The target was an RNA polymerase sigma-70 factor (ECF subfamily) from Catenuloplanes.

Target sequence: MRAGISDGLEDLYREHGAVLLATLTRVTGGDAHLAADVLQETAIRAWQHPEARNECGTWNRAWLITVARRIAIDHLRSARARTIAVADEHLEGRIARAEDEAPRMIDRLEVRAALASLSDSYRKIIVSTYFEGRTVAELAGALGIPEGTVKSRTFYALKSLRAALIRRGYLDG

Starting minibinder sequence: MSKREALAVYLFFSDSEIEEFAKERGIDAESLRKLGQRLLTRFLKQIDRDLKKMEEEGEEEEEE

Here is the predicted structure of the unmutated complex.
């Protein structure tokens, strides 16, 4: 059964509204009115855009953040063009900050937080494998466990990290 | 400096720590940040690839 418009938008605001608003408030330099306007525009576009939804029908947070940031940048650039007398280093900093984040949708602080949210066991195996370059055999020896256990633990650790990154809006960008 | 070291510095150091690290080693901090950004992107893509490969291997075993 298809969700109605009010049900779908209610889910968007409930599940993603706070993170979108916090992101937009940061991007706009604390302009809560603009942040709220951009959130509303984002929601409207999301309703009409298939990529706004995952295959399971839930809202795609990475898409929402990407579109929201692009709309915010457009608003800031338009404000700069219309109100040159107000243009200053503060506005220029907000535009530069938004542009740096928008092209890649990767915030190293969010990736760091996602890693920190994992169990110690999962975080250690990811760090050892991807940041220290240890092989399965080396890690199995160091931990005193079979290589098969290292492989299975790595699989679940990566699934956990991917899930954490998706909740934070990064692996769908 | 290795790619793994560059990624770890970029991901875990503050902006000021990156500046100090680069200065101590005589490298351009902006170049280090650009390299770190590319490596972080590759890291996230590698996670996807590794998961897909591991899922494919599990599916092949189930088909038997």
């Amino acid at each position: 059964m298809r969700a109605g418009i009010s049900d779908g938008l209610e889910d968007l605001y409930r599940e993603h509204g706070a993170v979108l608003l916090a992101t937009l408030t940061r991007v706009t330099g604390g302009d809560a009115h603009l942040a709220a306007d951009v959130l509303q525009e984002t929601a409207i576009r999301a309703w009409q855009h298939p990529e706004a939804r995952n295959e399971c029908g839930t809202w795609n947070r990475a898409w929402l953040i990407t579109v929201a940031r692009r709309i915010a940048i457009d608003h800031l650039r338009s404000a700069r063009a219309r109100t040159i007398a107000v243009a200053d280093e503060h506005l220029e900093g907000r535009i530069a900050r938004a542009e740096d984040e928008a092209p890649r949708m990767i915030d190293r602080l969010e990736v760091r937080a996602a890693l920190a949210s994992l169990s110690d066991s999962y975080r250690k195996i990811i760090v050892s494998t991807y940041f220290e370059g240890r092989t399965v055999a080396e890690l199995a020896g160091a931990l005193g466990i079979p290589e098969g256990t290292v492989k299975s633990r790595t699989f679940y650790a990566l699934k956990s990290l991917r899930a954490a990154l998706i909740r934070r809006g990064y692996l769908d960008g | 400096m290795s790619k793994r070291e560059a990624l770890a510095v970029y991901l875990f150091f503050s902006d000021s720590e990156i500046e100090e690290f680069a200065k101590e080693r005589g490298i351009d901090a902006e170049s280090l940040r650009k390299l770190g950004q590319r490596l972080l992107t590759r890291f996230l893509k590698q996670i996807d690839r590794d998961l897909k490969k591991m899922e494919e291997e599990g599916e092949e075993e189930e088909e038997e």

All structures and binding effects described here were predicted by computation, and none was measured.

## Mutant 1

The binder received valine in place of Leu7 and isoleucine in place of Thr41, and predicted binding was reduced. Both positions kept their partners: residue 7, in the first helix, lay against target Phe131, and residue 41, in the third, against target Ile106. Binder Phe43, however, lost target Leu161, suggesting that even modest substitutions could disturb packing elsewhere.

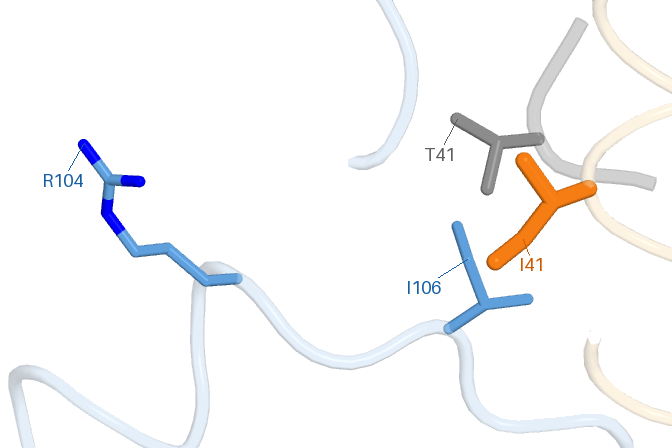
Isoleucine (orange) in place of Thr41 (gray), with target Arg104 and Ile106 (blue). The close-ups each come from a single predicted structure, whose polar contacts are dashed; the text counts only contacts that most of the models share.

## Mutant 2

With isoleucine in place of Leu7 and asparagine in place of Leu40, the modelled interaction got weaker. Leu40, in the third helix, had nestled among target Ile106, Arg108 and Val111, whereas asparagine only grazed target Val111 and Tyr170, and the binder moved. A short polar amide probably suited this greasy patch poorly. Residue 7 still met target Phe131.

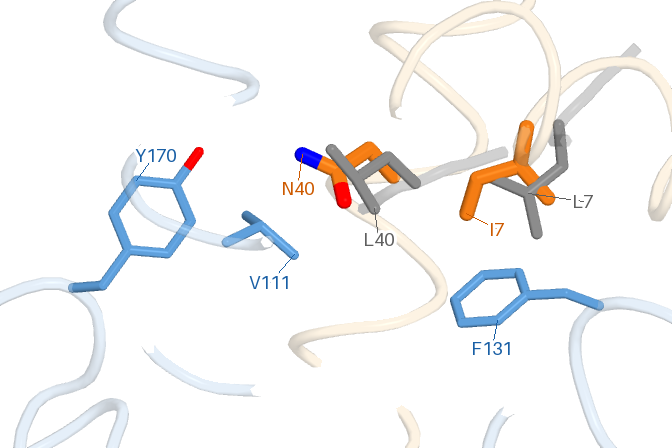
Asparagine in place of Leu40 and isoleucine in place of Leu7, with target Val111, Phe131 and Tyr170.

## Mutant 3

Arginine in place of Phe12, phenylalanine in place of both Leu35 and Asp50, and serine in place of Asp48 had a strongly negative predicted effect. Phe12, ending the first helix, had rested against target Arg112, Leu115 and Phe131, but arginine made only glancing contact in the repositioned binder. The third helix lost Asp48's salt bridge to target Arg162 and Asp50's hydrogen bond to target Tyr130. New contacts from Phe50 to target Phe155 and Leu158 apparently could not compensate.

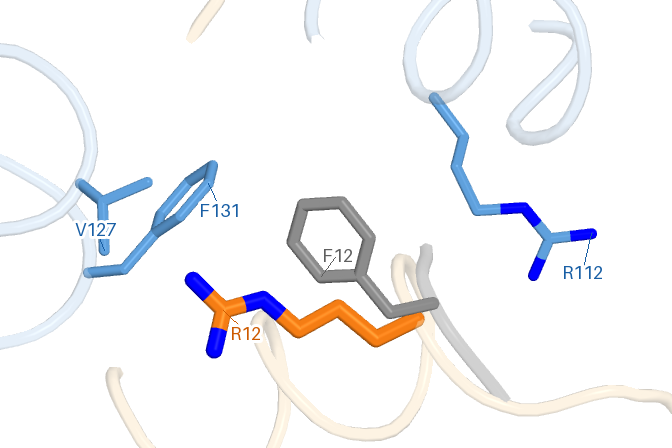
Arginine in place of Phe12, with target Arg112, Val127 and Phe131.

## Mutant 4

This mutant carried tyrosine in place of Phe13, valine in place of both Ile18 and Phe43, and methionine in place of Gln46. The combination was predicted to diminish binding. Phe43's ring had spanned target Tyr130, Phe131 and Leu161, of which the smaller valine reached only Phe131. Met46 settled against target Tyr130, but the binder shifted and its Phe12 left target Phe131. Lost aromatic packing was a plausible cause.

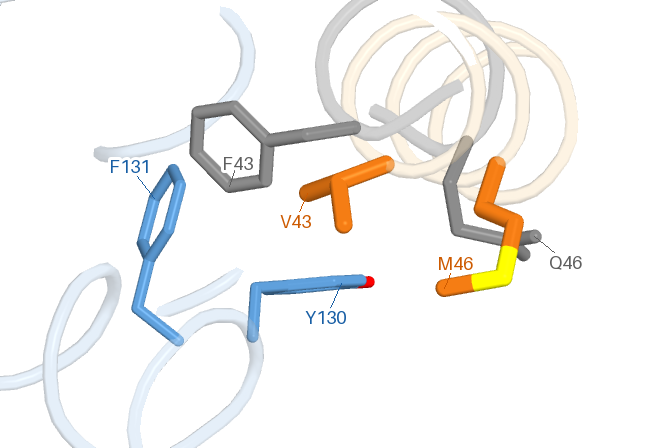
Valine in place of Phe43 and methionine in place of Gln46, with target Tyr130 and Phe131.

## Mutant 5

Serine in place of Asp28 and valine in place of Leu44 were predicted to boost binding. Leu44, in the third helix, had touched target Ile106; valine kept that contact and added target Leu165 and Leu171. Binder Gln37 also gained a hydrogen bond to the backbone of target Ile106. Since loop residue 28 had no lasting target contact, a closer fit around the compact valine seemed the likelier explanation. Both mutations were carried forward.

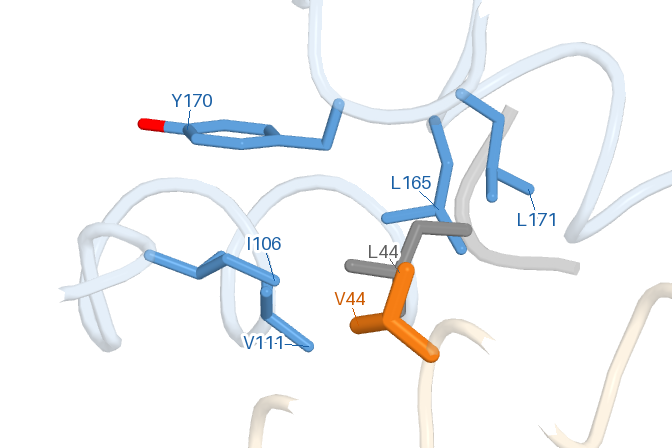
Valine in place of Leu44, with target Ile106, Leu165 and Leu171.

## Mutant 6

Phenylalanine in place of Leu7, tyrosine in place of both Phe13 and Asp48, and glutamine in place of Leu40 were predicted to be damaging. Tyr48 lay along target Arg162, Tyr170 and Asp172 but lacked the charge for the former salt bridge. Gln40 hydrogen-bonded to the backbone of target Ile106, while binder Gln37 and Val44 lost their hold on that residue. The new contacts seemed a poor exchange for the old.

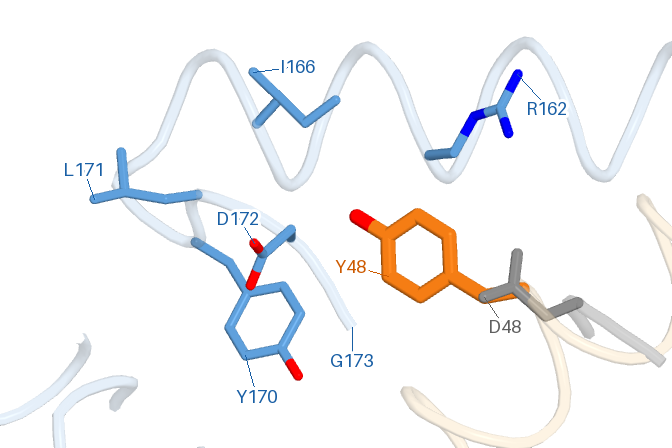
Tyrosine in place of Asp48, with target Arg162, Tyr170 and Asp172.

## Mutant 7

With arginine in place of Lys23 and valine in place of Leu51, predicted binding was improved. Residue 23, in the second helix, made no stable target contact before or after. Val51, in the third, retained target Leu158, Lys159 and Arg162 but gave up Phe155, and binder Ile47 lost target Leu158. These contacts did not explain the gain. Both mutations entered the best design so far.

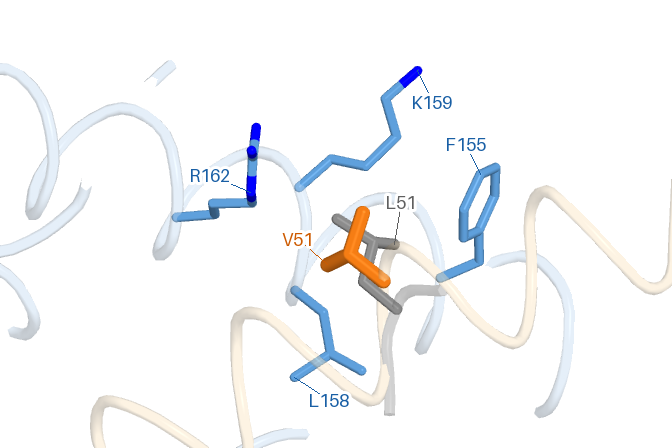
Valine in place of Leu51, with target Phe155, Leu158, Lys159 and Arg162.

## Mutant 8

Alanine in place of Arg4 and glutamine in place of Met54 had a negative predicted effect. Arg4, early in the first helix, had stretched across target Phe131 and Gly133, and alanine reached only the former. Gln54 kept target Phe155 but lost Leu158, and the binder shifted. Both the shorter reach at 4 and the greater polarity at 54 may have loosened the packing.

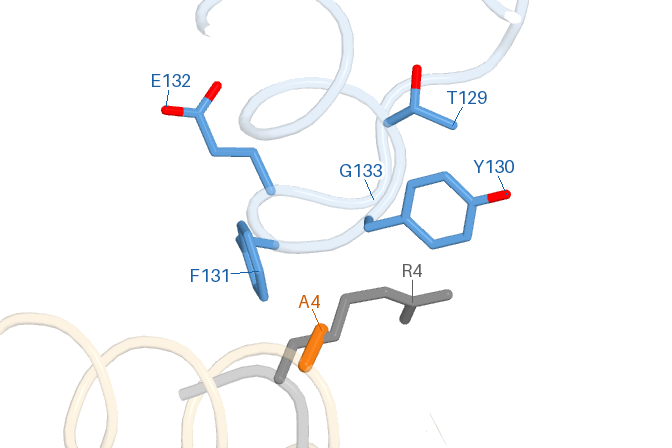
Alanine in place of Arg4, with target Phe131, Glu132 and Gly133.

## Mutant 9

The mutations were isoleucine in place of Leu7, arginine in place of Leu40, phenylalanine in place of Ile47 and aspartate in place of Glu55. Predicted binding was greatly reduced. The binder could not be placed reliably, so its new contacts were unknown. Judging from the old ones, Arg40 might have brought positive charge into a nonpolar patch beside target Arg108, and Phe47 might have crowded target Tyr130, Leu161 and Arg162.

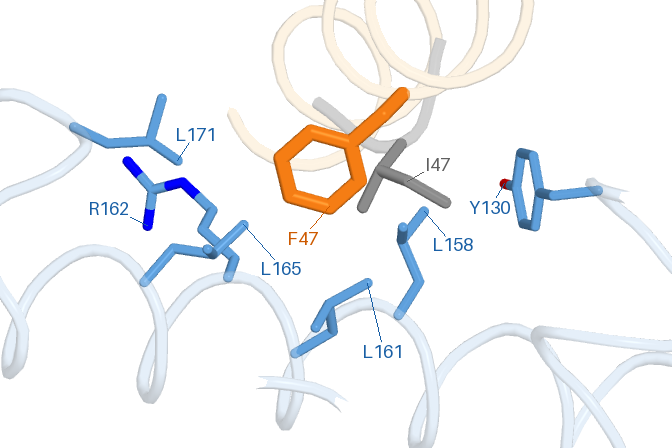
Phenylalanine in place of Ile47, with target Tyr130, Leu161 and Arg162.

## Mutant 10

Proline in place of Leu11, glycine in place of Phe13, valine in place of Ile47 and leucine in place of Val51 made the modelled interaction much weaker. Leu11 had engaged target Arg108, Val111, Arg112 and Phe131; proline, which tends to disrupt helices, kept only Phe131. As the binder moved, residue 47 exchanged target Tyr130, Leu161 and Arg162 for Leu158. Leu51 recovered target Phe155, but the losses on both helices probably outweighed that.

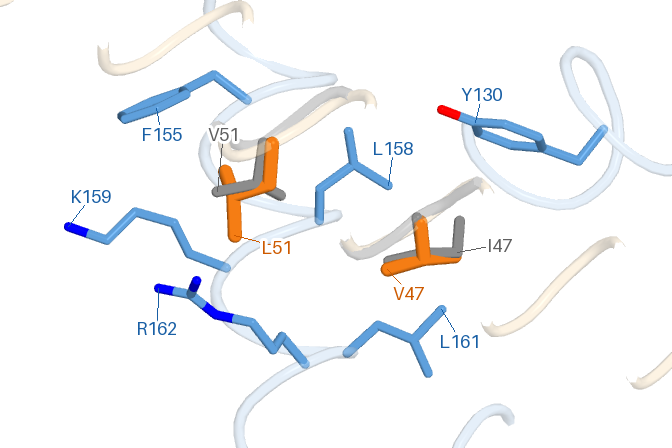
Leucine in place of Val51 and valine in place of Ile47, with target Tyr130, Phe155 and Leu158.

## Mutant 11

Glutamate in place of Phe13, methionine in place of Ile47, threonine in place of Asp48 and tyrosine in place of Val51 were predicted to diminish binding. Loop residue 13 still bonded to target Arg108 through its backbone, and Tyr51 reached target Phe155. However, Met47 lost target Tyr130, and neutral Thr48 could not maintain the salt bridge to target Arg162. Either loss could have contributed.

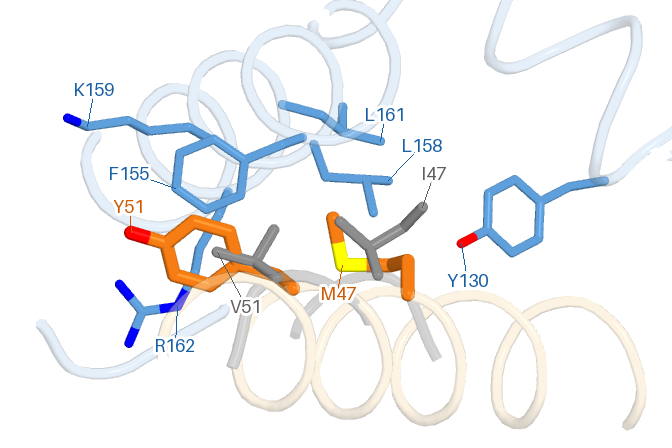
Tyrosine in place of Val51 and methionine in place of Ile47, with target Tyr130, Phe155 and Arg162.

## Mutant 12

The third helix received aspartate in place of Gln37, lysine in place of Gln46, histidine in place of Asp48 and valine in place of Glu55. This was predicted to be severely damaging. Asp37, shorter and lacking glutamine's amide donor, lost the hydrogen bond to the backbone of target Ile106. His48 offered target Arg162 a hydrogen bond instead of a salt bridge. These polar losses probably mattered more than Lys46's closer contact with target Tyr130.

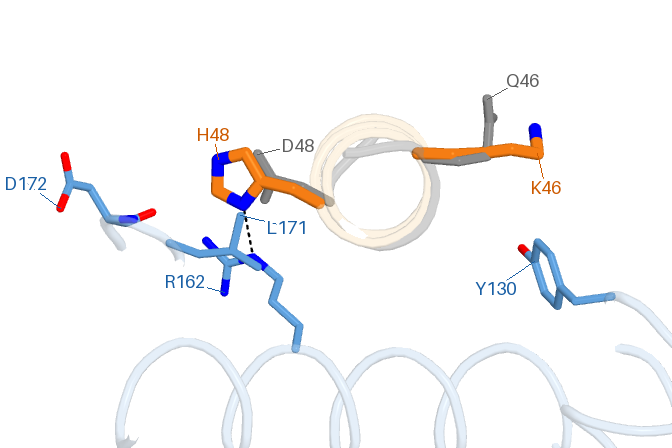
Histidine in place of Asp48 and lysine in place of Gln46, with target Tyr130, Arg162 and Leu171.

## Mutant 13

Aspartate in place of Lys3, valine in place of Leu11, arginine in place of Lys34 and phenylalanine in place of Glu59 were predicted to be advantageous. The binder shifted, and previously unengaged positions joined the interface: Arg34, in the third helix, formed a salt bridge with target Glu92, and Phe59, in the tail, lay against target Lys151, Ser152 and Phe155.

Val11 kept its packing against target Arg112 and Phe131 but lost Arg108, Val111 and a backbone hydrogen bond, while Asp3 had no regular partner. The added charge pair and aromatic contact plausibly drove the gain, although neither was tested alone. All four mutations were kept.

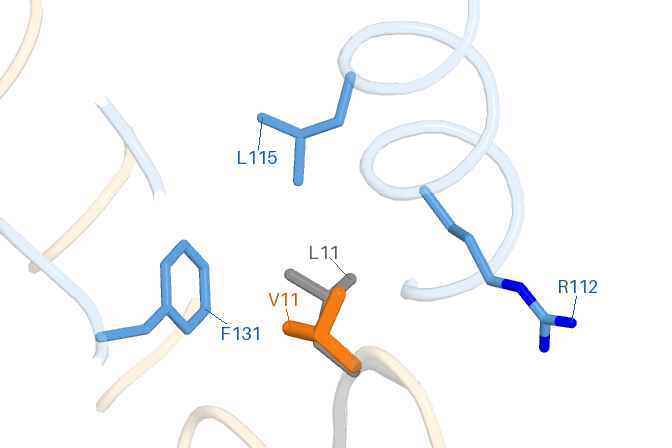
Valine in place of Leu11, with target Arg112, Leu115 and Phe131.

## Mutant 14

With lysine in place of Asp3, leucine in place of Val11, alanine in place of Ser31 and isoleucine in place of Val44, the predicted effect was negative. Leu11 regained target Arg108 and Val111, and Ile44 added target Tyr170. But alanine lacked the hydroxyl that had linked Ser31 to target Asp88, and Gln37 of the displaced binder left target Met105. Wider hydrophobic contact evidently did not guarantee a better fit.

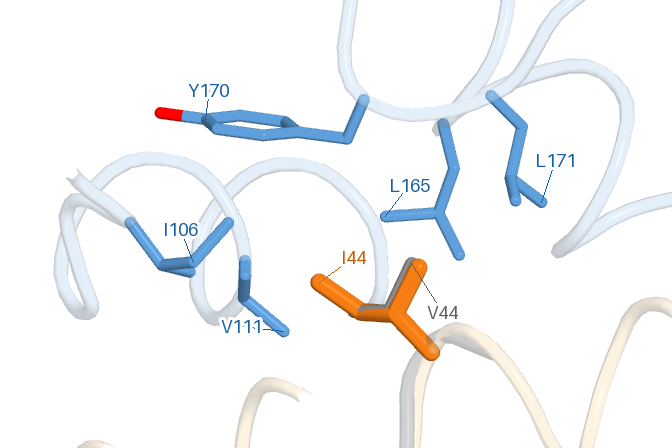
Isoleucine in place of Val44, with target Ile106, Leu165, Tyr170 and Leu171.

## Mutant 15

Tyrosine in place of Glu24, aspartate in place of Arg25, valine in place of Ile27 and tryptophan in place of Phe59 left predicted binding essentially unchanged. Trp59 covered target Lys151, Ser152 and Phe155 as phenylalanine had, suggesting that either ring could serve. In a shifted arrangement, Asp25 paired with target Arg77 and binder Val27 met target Leu91, without net benefit. The mutations were not kept.

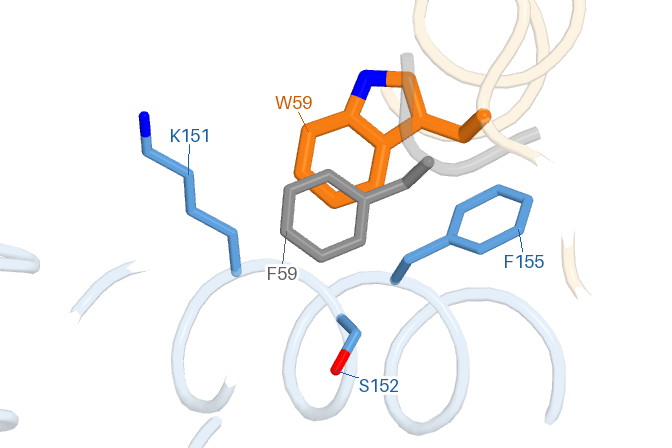
Tryptophan in place of Phe59, with target Lys151, Ser152 and Phe155.

## Mutant 16

Tyrosine in place of Ile27 and glutamine in place of Glu55 were predicted to be tolerated, with no clear gain or loss. Loop residue 27 remained without a stable partner. Gln55 leaned on target Phe155 just as the similarly shaped glutamate had, so the charge there appeared dispensable. The best design so far stayed as it was.

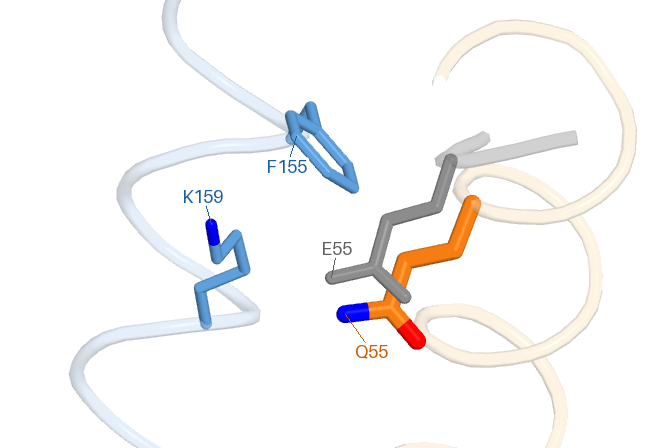
Glutamine in place of Glu55, with target Phe155 and Lys159.

## Mutant 17

Isoleucine in place of Phe12 and phenylalanine in place of Glu55 weakened the modelled interaction. Ile12 kept target Phe131 and gained a backbone hydrogen bond to target Arg112, but no longer reached target Leu115, perhaps for want of the longer ring. The binder shifted, and Phe55 merely brushed target Phe155: neighbouring aromatic residues did not automatically stack.

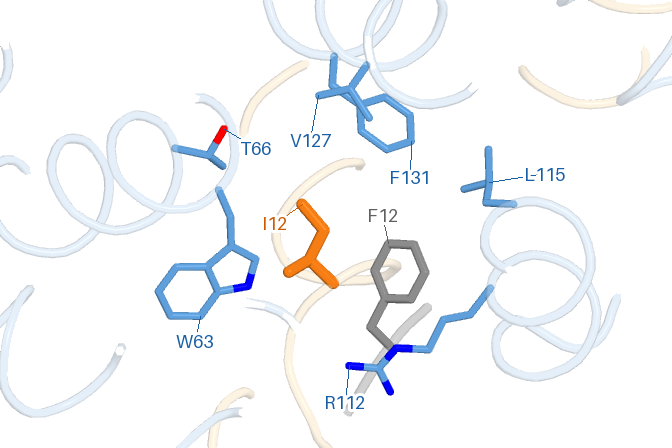
Isoleucine in place of Phe12, with target Arg112, Leu115 and Phe131.

## Mutant 18

Tryptophan in place of Ile18 and tyrosine in place of Leu40 were predicted to diminish binding sharply. Residue 18, in the second helix, still only skimmed target Arg108. Tyr40 kept target Val111 but traded Ile106 and Arg108 for Asp107 and Tyr170. The binder moved, and its Gln37 and Thr41 both lost target Ile106, suggesting that the bulky ring had pried this stretch away.

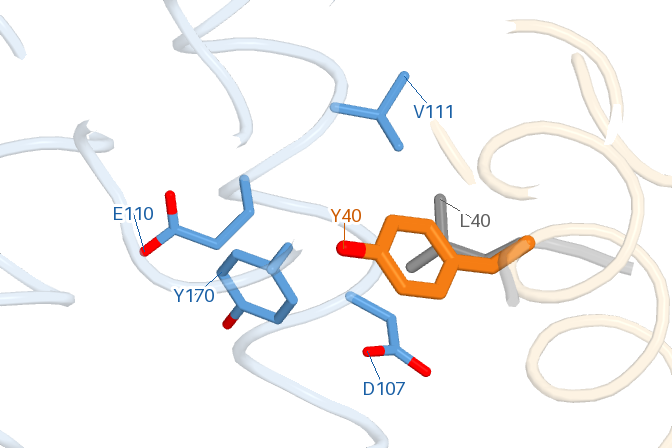
Tyrosine in place of Leu40, with target Asp107, Val111 and Tyr170.

## The resulting design

Mutant 13 was the best overall, with predicted binding greatly improved over the start and a confidently modelled interface. It had accumulated Asp3, Val11, Arg23, Ser28, Arg34, Val44, Val51 and Phe59.

Final sequence: MSDREALAVYVFFSDSEIEEFARERGISAESLRRLGQRLLTRFVKQIDRDVKKMEEEGFEEEEE

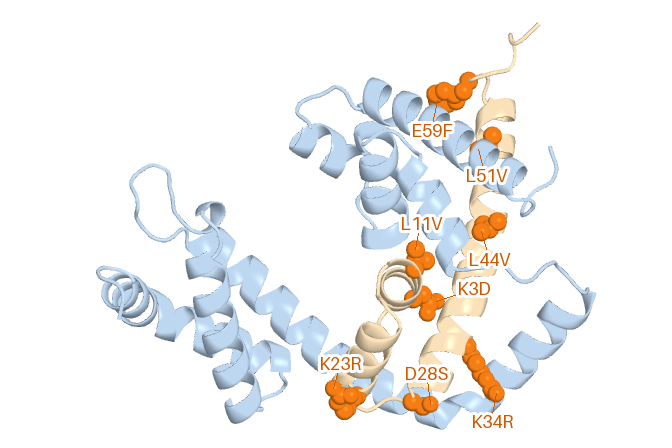
The whole final complex, with the target pale blue, the binder pale orange and side chains that differ from the start as orange spheres.

The predictions favored a hydrophobic face on the binder's third helix, made of Leu40, Phe43, Val44, Ile47 and Val51, against target Ile106, Val111, Tyr130 and the helix bearing Leu158 to Leu165. Size appeared to matter, with leucine preferred at 40, a ring at 43, isoleucine at 47 and compact valines at 44 and 51. On the first helix, Arg4, Leu7, Val11 and Phe12 gathered around target Phe131.

The favored polar links joined binder Asp48 to target Arg162, binder Gln37 to the backbone of target Ile106, and binder Asp50 to target Tyr130; binder Asp15, never varied, paired with target Arg108. At the edges, the predictions favored Ser31 and Arg34 facing target Asp88 and Glu92, and an aromatic residue at 59 beside target Phe155.

Because mutations always came in groups, these preferences remained inferences. The predictions argued most consistently against polar, charged or bulky replacements for Leu40 and against removing the negative charge at 48, and they also discouraged losing the rings at 12 and 43 or putting proline in the first helix.